Student: The antibody Fv covers a largely helical surface, with adjoining loops, on a DUF739 family protein from Dialister.

Target: MRGKERPKFKYDYLRGFIRENFETLANYASFLGISPSTLNDRLNGNTSFTQDDIYKTANFALDRKLTAAEVDLLFFNF

Starting Fv: VH: QVQLVQSGAEVKKPGASVKVSCKASGYTFTEDNIHWVRQAPGQGLEWMGYINPQYGVTEYNQKFKDRVTMTRDTSTSTVYMELSSLRSEDTAVYYCARMLLRLRSLDYWGQGTLVTVSS VL: DVVMTQSPLSLPVTLGQPASISCRSSQSVLGSFGSNFLHWFQQRPGQSPRRLIYKASKRFSGVPDRFSGSGSGTDFTLKISRVEAEDVGVYYCSQSLHSPRTFGGGTKVEIK

Computed backbone of the complex, before any changes:
């Protein structure tokens, strides 16, 4: 990867995860402690999900921890 | 200890509106959604919708979407459900219930508010 | 709407004996991450519904271990291993995968 250039991740699977486990984007935004507008920016690739966003999702979104493969699918899918 | 305390019983005429309150305590009000479920006399349970208290975002069962409005007041930890254009079929006990997002299940329910619609 | 069908509608049970309640959904409530979005509630006479089981088989804190849930996809069962007098009431299943969230018609448990 070159310097500050970042890959543009695809969030289709994360959107499905949100619908299944949180019903709406607004509920997931609330879970992360961010605004729905900020969440939309992240899902559209305008800003990046933070380590805190990913940590909260991986550890607290379900009644179990997500596996490394699940985290990769949700947040690091090309 | 989690509690949801609802406003008292109401008697309404057809065509009127009713606004039921639900005051939450014992947890951080903005962290969990509040759902509304009604139960007609001798009948089962019917989901009406929910509100996210942090942002005021709502989702309504399409059956009610033209007649129901849910709001909240974060300063008093209270949600409200308003149902308009009441019919005799709207006679029911109206419950608020907290949904734990992680579990996707309603856990604590209010005591219920009887709304009677009669001529 | 996903239809939740419970059976039996009425279940008279002798104290100390087991009870079994069936719930069937018209569509699968099994999510892509392995959770069954099927929940059970108890409503004692004259009271609000109260939480029992979430995600098919998991008991809420404070629920006695005589209550157990099982099943996956479309077919679910709530069991009470030894019915006590306080278990009288109506039991509802509910699904939360599909909008709108829907409930079964209820199963009335009575002591005979």
């Amino acid at each position: 990867m070159r310097g500050k250039e970042r890959p543009k991740f695809k969030y289709d699977y994360l959107r499905g995860f949100i619908r299944e486990n949180f019903e709406t984007l607004a509920n997931y935004a609330s879970f992360l402690g961010i605004s729905p507008s900020t969440l939309n920016d992240r899902l559209n690739g305008n800003t990046s999900f933070t380590q805190d966003d990913i940590y909260k999702t991986a550890n607290f979104a379900l009644d179990r921890k997500l596996t490394a493969a699940e985290v990769d699918l949700l947040f690091f899918n090309f | 200890q989690v509690q949801l305390v609802q406003s008292g019983a109401e008697v309404k005429k057809p065509g009127a509106s009713v606004k039921v309150s639900c005051k939450a305590s014992g947890y951080t009000f903005t962290e969990d959604n509040i759902h509304w479920v009604r139960q007609a006399p001798g009948q089962g349970l019917e989901w009406m919708g929910y509100i996210n208290p942090q942002y005021g975002v709502t989702e309504y069962n399409q059956k009610f979407k033209d007649r129901v409005t849910m709001t909240r007041d974060t300063s008093t930890s209270t949600v409200y459900m308003e149902l308009s254009s009441l019919r005799s079929e709207d006679t029911a006990v109206y419950y608020c219930a907290r949904m734990l997002l992680r579990l996707r299940s309603l856990d604590y329910w209010g005591q219920g508010t009887l709304v009677t619609v009669s001529s | 709407d996903v239809v939740m069908t419970q059976s039996p509608l009425s279940l008279p049970v002798t104290l100390g004996q087991p009870a079994s309640i069936s719930c069937r959904s018209s569509q699968s409530v099994l999510g892509s991450f392995g959770s069954n979005f099927l929940h059970w509630f108890q409503q004692r006479p004259g009271q609000s519904p109260r939480r029992l089981i979430y995600k098919a088989s998991k008991r809420f804190s404070g629920v006695p271990d005589r209550f157990s849930g099982s099943g996956s996809g479309t077919d679910f069962t709530l069991k009470i291993s030894r019915v006590e007098a306080e278990d009288v009431g109506v039991y509802y299943c509910s699904q939360s995968l599909h909008s709108p969230r829907t409930f079964g018609g209820g199963t009335k448990v009575e002591i005979k």

HC and LC mark the binder's heavy and light chains, each numbered sequentially. Where does the evidence come from?

Tutor: All structures and outcomes here are computed predictions, with no binding measured.

Student: Does the first step, HC Y55D with LC F33V, make the association less stable?

Tutor: No, predicted stability is about the same, so neither is kept. HC Y55 lies against target S30, S35 and P36 and hydrogen-bonds to the I34 backbone, while aspartate only grazes target A26. LC V33 still meets target F17 and E70. HC N52 gains a bond to target T24, but the contacts don't explain why the losses cost so little.

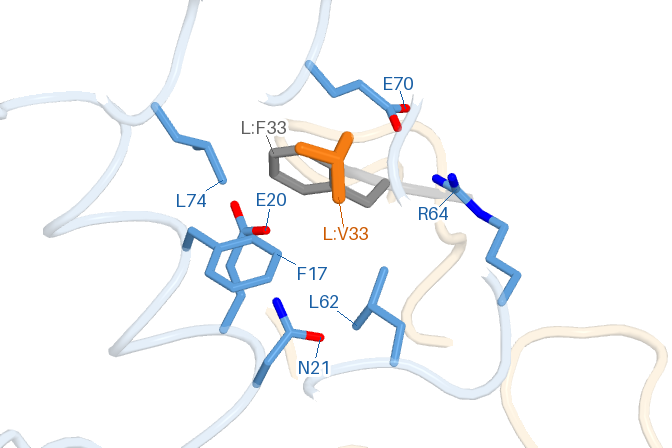
LC F33V near target F17 and E70, with the old side chain gray, the new one orange and target residues blue. These views use one predicted model apiece and draw its polar contacts as dashes; the text counts only contacts that most of the models share.

Student: Does HC Y55F with LC F37Q raise, lower or preserve binding?

Tutor: It preserves predicted binding, and the starting design stays. HC F55 keeps the ring's packing but lacks the hydroxyl that bonds to target I34. LC F37 rests on target E20, which glutamine only brushes.

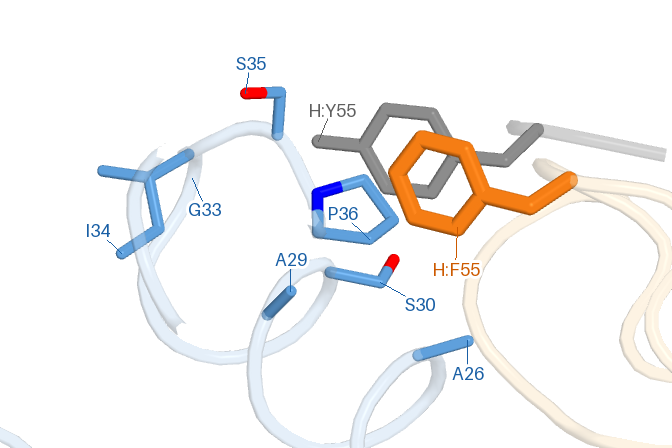
HC Y55F beside target S30, I34, S35 and P36.

Student: Does the variant with HC N33S and HC Y50H hold on more tightly?

Tutor: Seemingly yes, by a large predicted margin, and both carry forward. The old residues both hydrogen-bond to target N27. Serine now hardly reaches it, histidine settles against target E23, and HC N52 gains packing and a backbone bond at target A26. Smaller side chains may let this region seat better, though neither change can be credited alone.

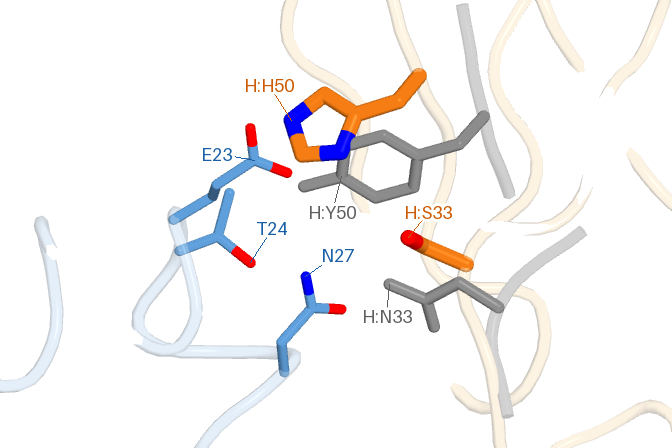
HC Y50H and HC N33S with target E23, T24 and N27.

Student: Does HC N52M destabilize that new complex?

Tutor: Yes, the modelled association is far less stable, so asparagine stays. Its short amide bonds to target N27, S30 and the A26 backbone, whereas methionine merely skims all three. The site probably needs a compact polar group.

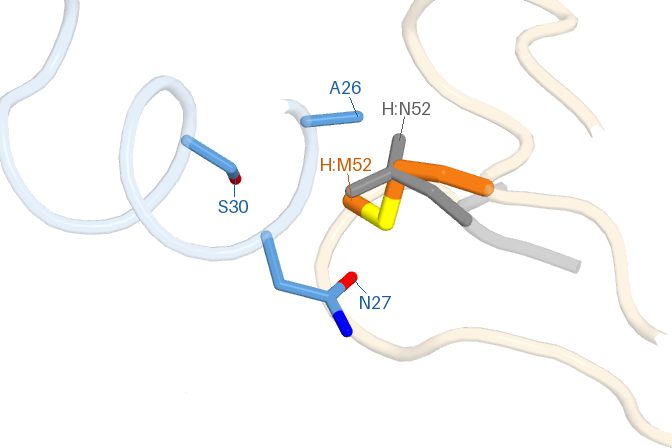
HC N52M among target A26, N27 and S30.

Student: What does LC S32D with LC R101T do to binding?

Tutor: It preserves it in the prediction, and neither is adopted. LC D32 keeps its backbone bond to target E20 but replaces serine's side-chain bond with a nearby like charge. Threonine gives up the salt bridge from LC R101 to target E23. Both look unfavorable, so the contacts leave this tolerance unexplained.

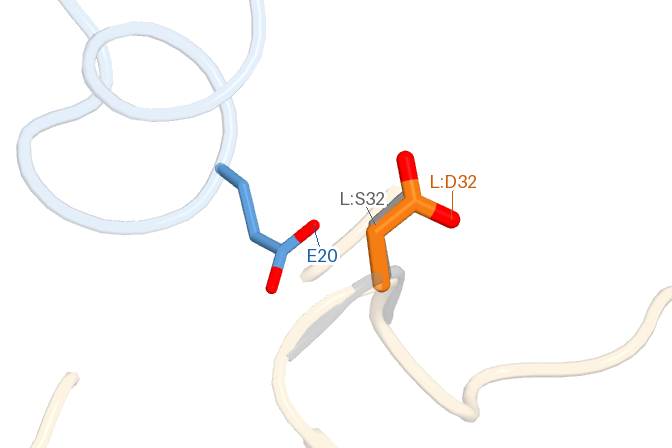
LC S32D next to target E20.

Student: Does LC K55F tighten the grip?

Tutor: Seemingly not; the computed grip stays similar, and lysine remains. Its salt bridge to target D63 gives way to ring packing on the same residue, suggesting that this charge pair is replaceable.

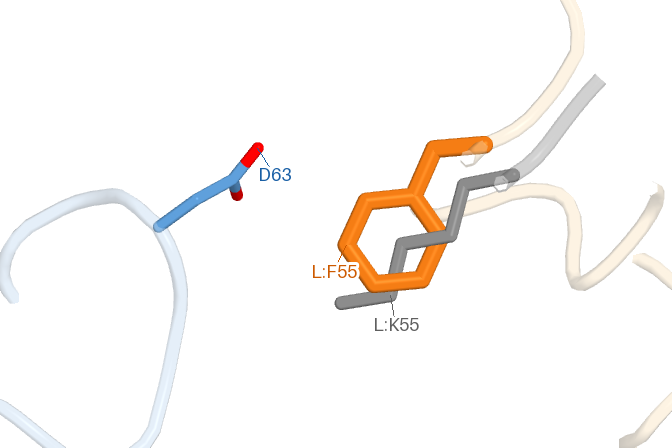
LC K55F beside target D63.

Student: Is the association less stable with LC S32A?

Tutor: No, expected stability is about the same, and the change is set aside. Alanine loses the hydroxyl's bond to target E20 but retains the backbone's, so the hydroxyl apparently adds little.

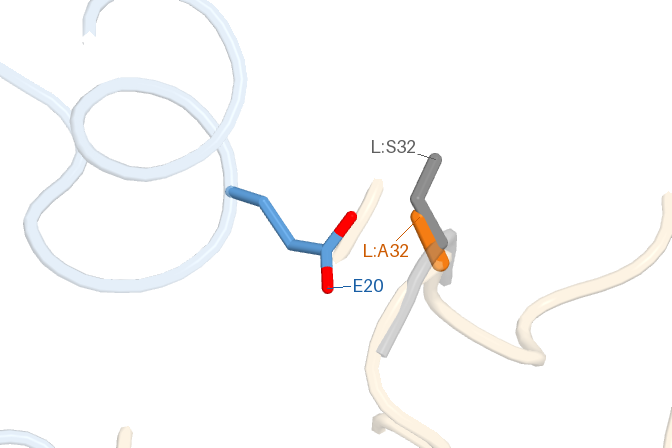
LC S32A with target E20.

Student: Do HC L101N and HC R104A together raise, lower or preserve binding?

Tutor: They raise predicted binding and join the best design so far. HC L101 touches target F22 and N27, and asparagine keeps only F22. Alanine drops all of arginine's contacts with target E20, N21 and E23, including a salt bridge, while HC R102 gains packing on target L62. Less bulk may help the loop settle, but the contacts don't clearly explain the gain or separate the changes.

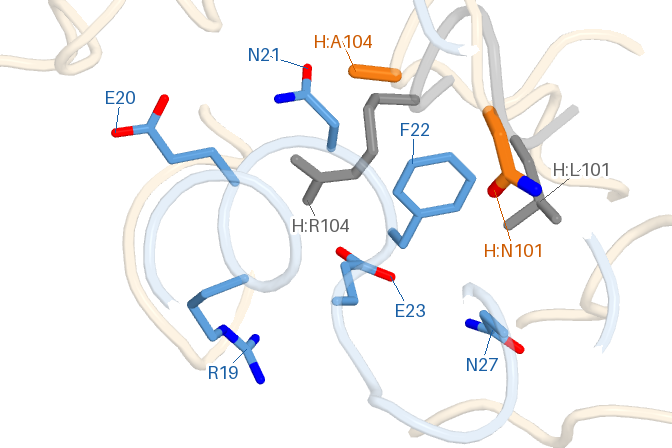
HC R104A and HC L101N near target E20, N21, F22, E23 and N27.

Student: Does HC R102F with LC K55R hold the target more tightly?

Tutor: Seemingly not; the modelled grip loosens, and both are dropped. Phenylalanine leans on target L62 as arginine does, while LC R55 trades the target D63 salt bridge for a hydrogen bond to N21. Losing that bridge is tolerated with LC K55F, so it is unlikely to be the whole cause.

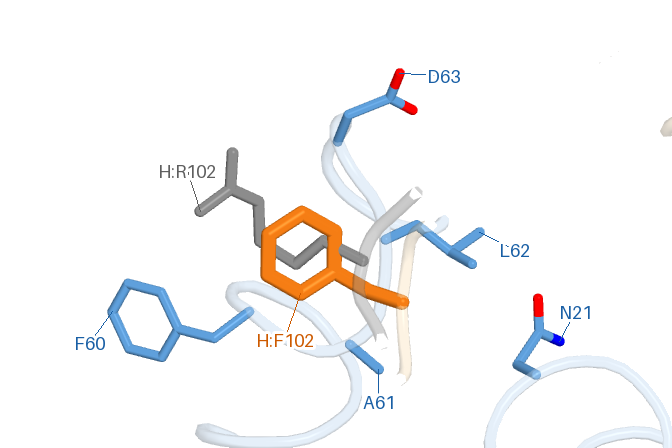
HC R102F near target F60, L62 and D63.

Student: Do HC S33D and LC F33Y make the complex less stable?

Tutor: Yes, far less stable in the prediction, so neither stays. Unlike serine, aspartate bonds to target N27, but it also puts negative charge beside E23, and several other HC contacts disappear. At LC 33, tyrosine keeps target F17 but exchanges L74 for E70. Charge repulsion is a plausible cause, though either change could contribute.

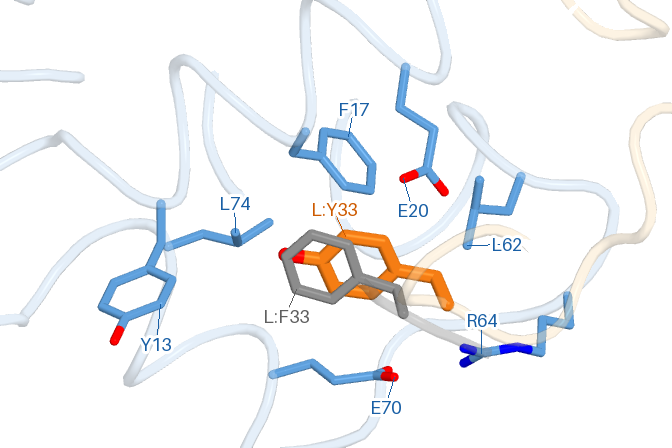
LC F33Y among target F17, R64, E70 and L74.

Student: Which way does binding go with HC H50R and LC F33L?

Tutor: Computed binding falls sharply, and the pair is discarded. Arginine adds a salt bridge to histidine's contact with target E23 and also reaches T24. At LC 33, leucine keeps target F17 and picks up E70, but loses L74 and the backbone bond to R64. Arginine's length or the missing LC ring may outweigh the new charge pair.

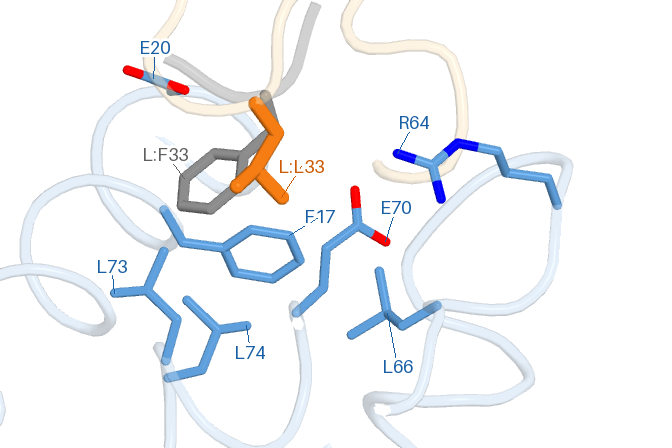
LC F33L near target F17, R64, E70 and L74.

Student: Does the LC S32M variant hold on more tightly?

Tutor: Seemingly yes, as modelled, and it carries forward. Methionine keeps the backbone bond to target E20 and lies across Y13, F17 and E20, while neighboring LC F33 gains target L66 and E70. A long, flexible, nonpolar side chain probably reaches aromatic surface that serine, alanine and aspartate cannot.

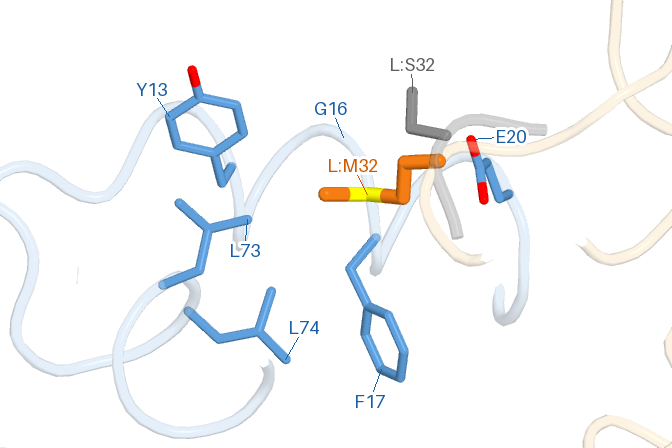
LC S32M with target Y13, F17 and E20.

Student: Does HC N52Y with HC Q54L reduce the complex's stability?

Tutor: Yes, predicted stability drops greatly, and both are rejected. Tyrosine covers target A26, N27 and S30 but, of asparagine's three hydrogen-bond partners, retains only S30. Leucine loses glutamine's bond to that serine, and HC H50 loses one to target N27. As with HC N52M, a larger residue seems to disrupt the polar network, although its effect isn't isolated here.

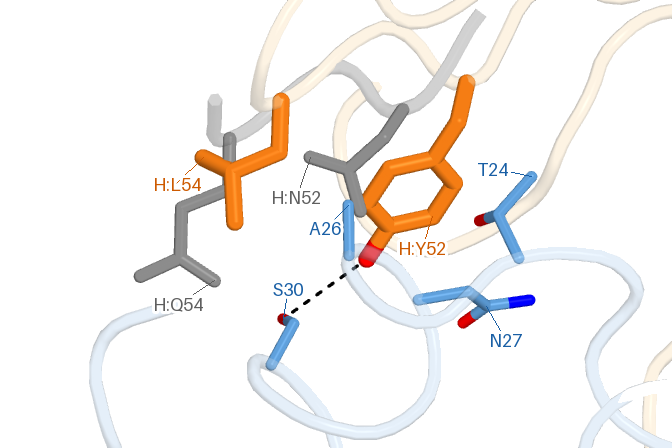
HC N52Y and HC Q54L beside target A26, N27 and S30.

Student: Is binding raised, lowered or preserved by HC D32E with HC Q54R?

Tutor: It is predicted to be preserved, and neither is taken up. Neither acid at HC 32 steadily touches the target. Arginine forfeits glutamine's hydrogen bond to target S30, and HC N52 loses its bond to the target A26 backbone, so neither bond appears essential.

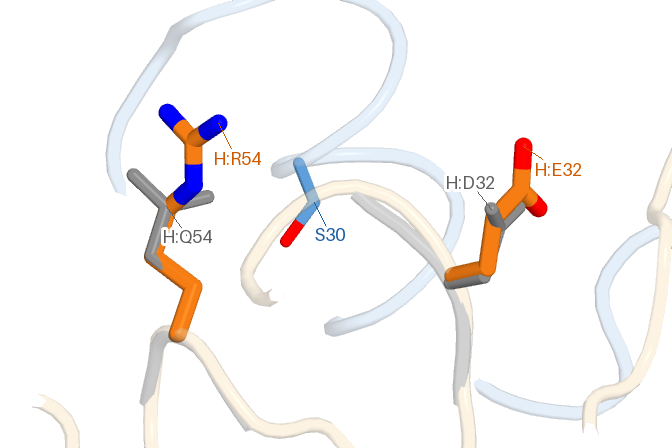
HC Q54R and HC D32E with target S30.

Student: Does HC E59L give a firmer hold?

Tutor: Seemingly not; the expected hold is similar, so glutamate stays. It scarcely reaches target E23 and T24, whereas leucine rests on T24, a contact perhaps too small to matter.

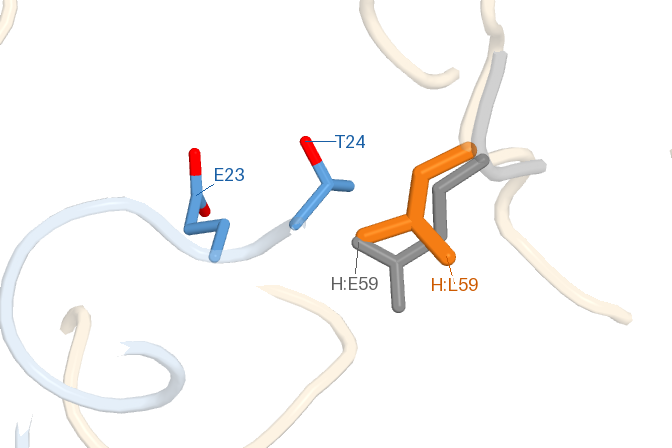
HC E59L near target E23 and T24.

Student: Does HC Y55F alone make the association less stable?

Tutor: No, computed stability is about the same, and tyrosine is retained. Phenylalanine loses the bond to target I34 but still covers S30, S35 and P36 and adds A29. The hydroxyl again looks dispensable.

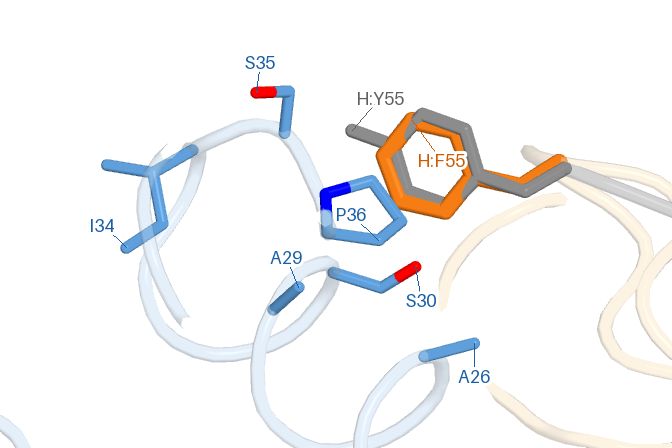
HC Y55F against target A29, S30, S35 and P36.

Student: Which design is best overall?

Tutor: The one carrying HC N33S, Y50H, L101N and R104A with LC S32M. It is predicted to bind far better than the start, with a confidently modelled interface.

Its sequence: VH: QVQLVQSGAEVKKPGASVKVSCKASGYTFTEDSIHWVRQAPGQGLEWMGHINPQYGVTEYNQKFKDRVTMTRDTSTSTVYMELSSLRSEDTAVYYCARMLNRLASLDYWGQGTLVTVSS VL: DVVMTQSPLSLPVTLGQPASISCRSSQSVLGMFGSNFLHWFQQRPGQSPRRLIYKASKRFSGVPDRFSGSGSGTDFTLKISRVEAEDVGVYYCSQSLHSPRTFGGGTKVEIK

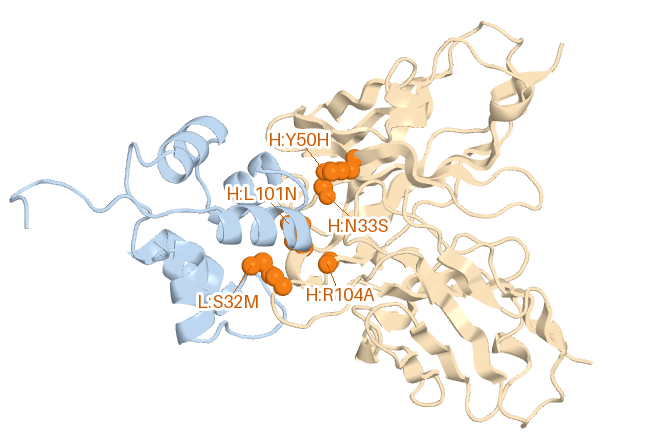
The whole final complex, with the target pale blue, the binder pale orange and side chains that differ from the start as orange spheres.

Student: What does this target want from a binder?

Tutor: Along target E23 to S30, the predictions favor modestly sized polar residues: HC N52 most clearly, and HC S33 with H50 as a pair. On the hydrophobic patch around target Y13, F17 and L74, they favor LC M32 beside LC F33, although valine at LC 33 is tolerated in an early pairing. They also prefer HC N101, against target F22, together with a small HC A104.

The predictions argue against enlarging HC 52, and against three pairings: HC S33D with LC F33Y, HC H50R with LC F33L, and HC R102F with LC K55R. HC 55 and 59 are more permissive, and individual salt bridges to target E23 or D63 seem to matter less than a close polar fit and coverage of the hydrophobic patch.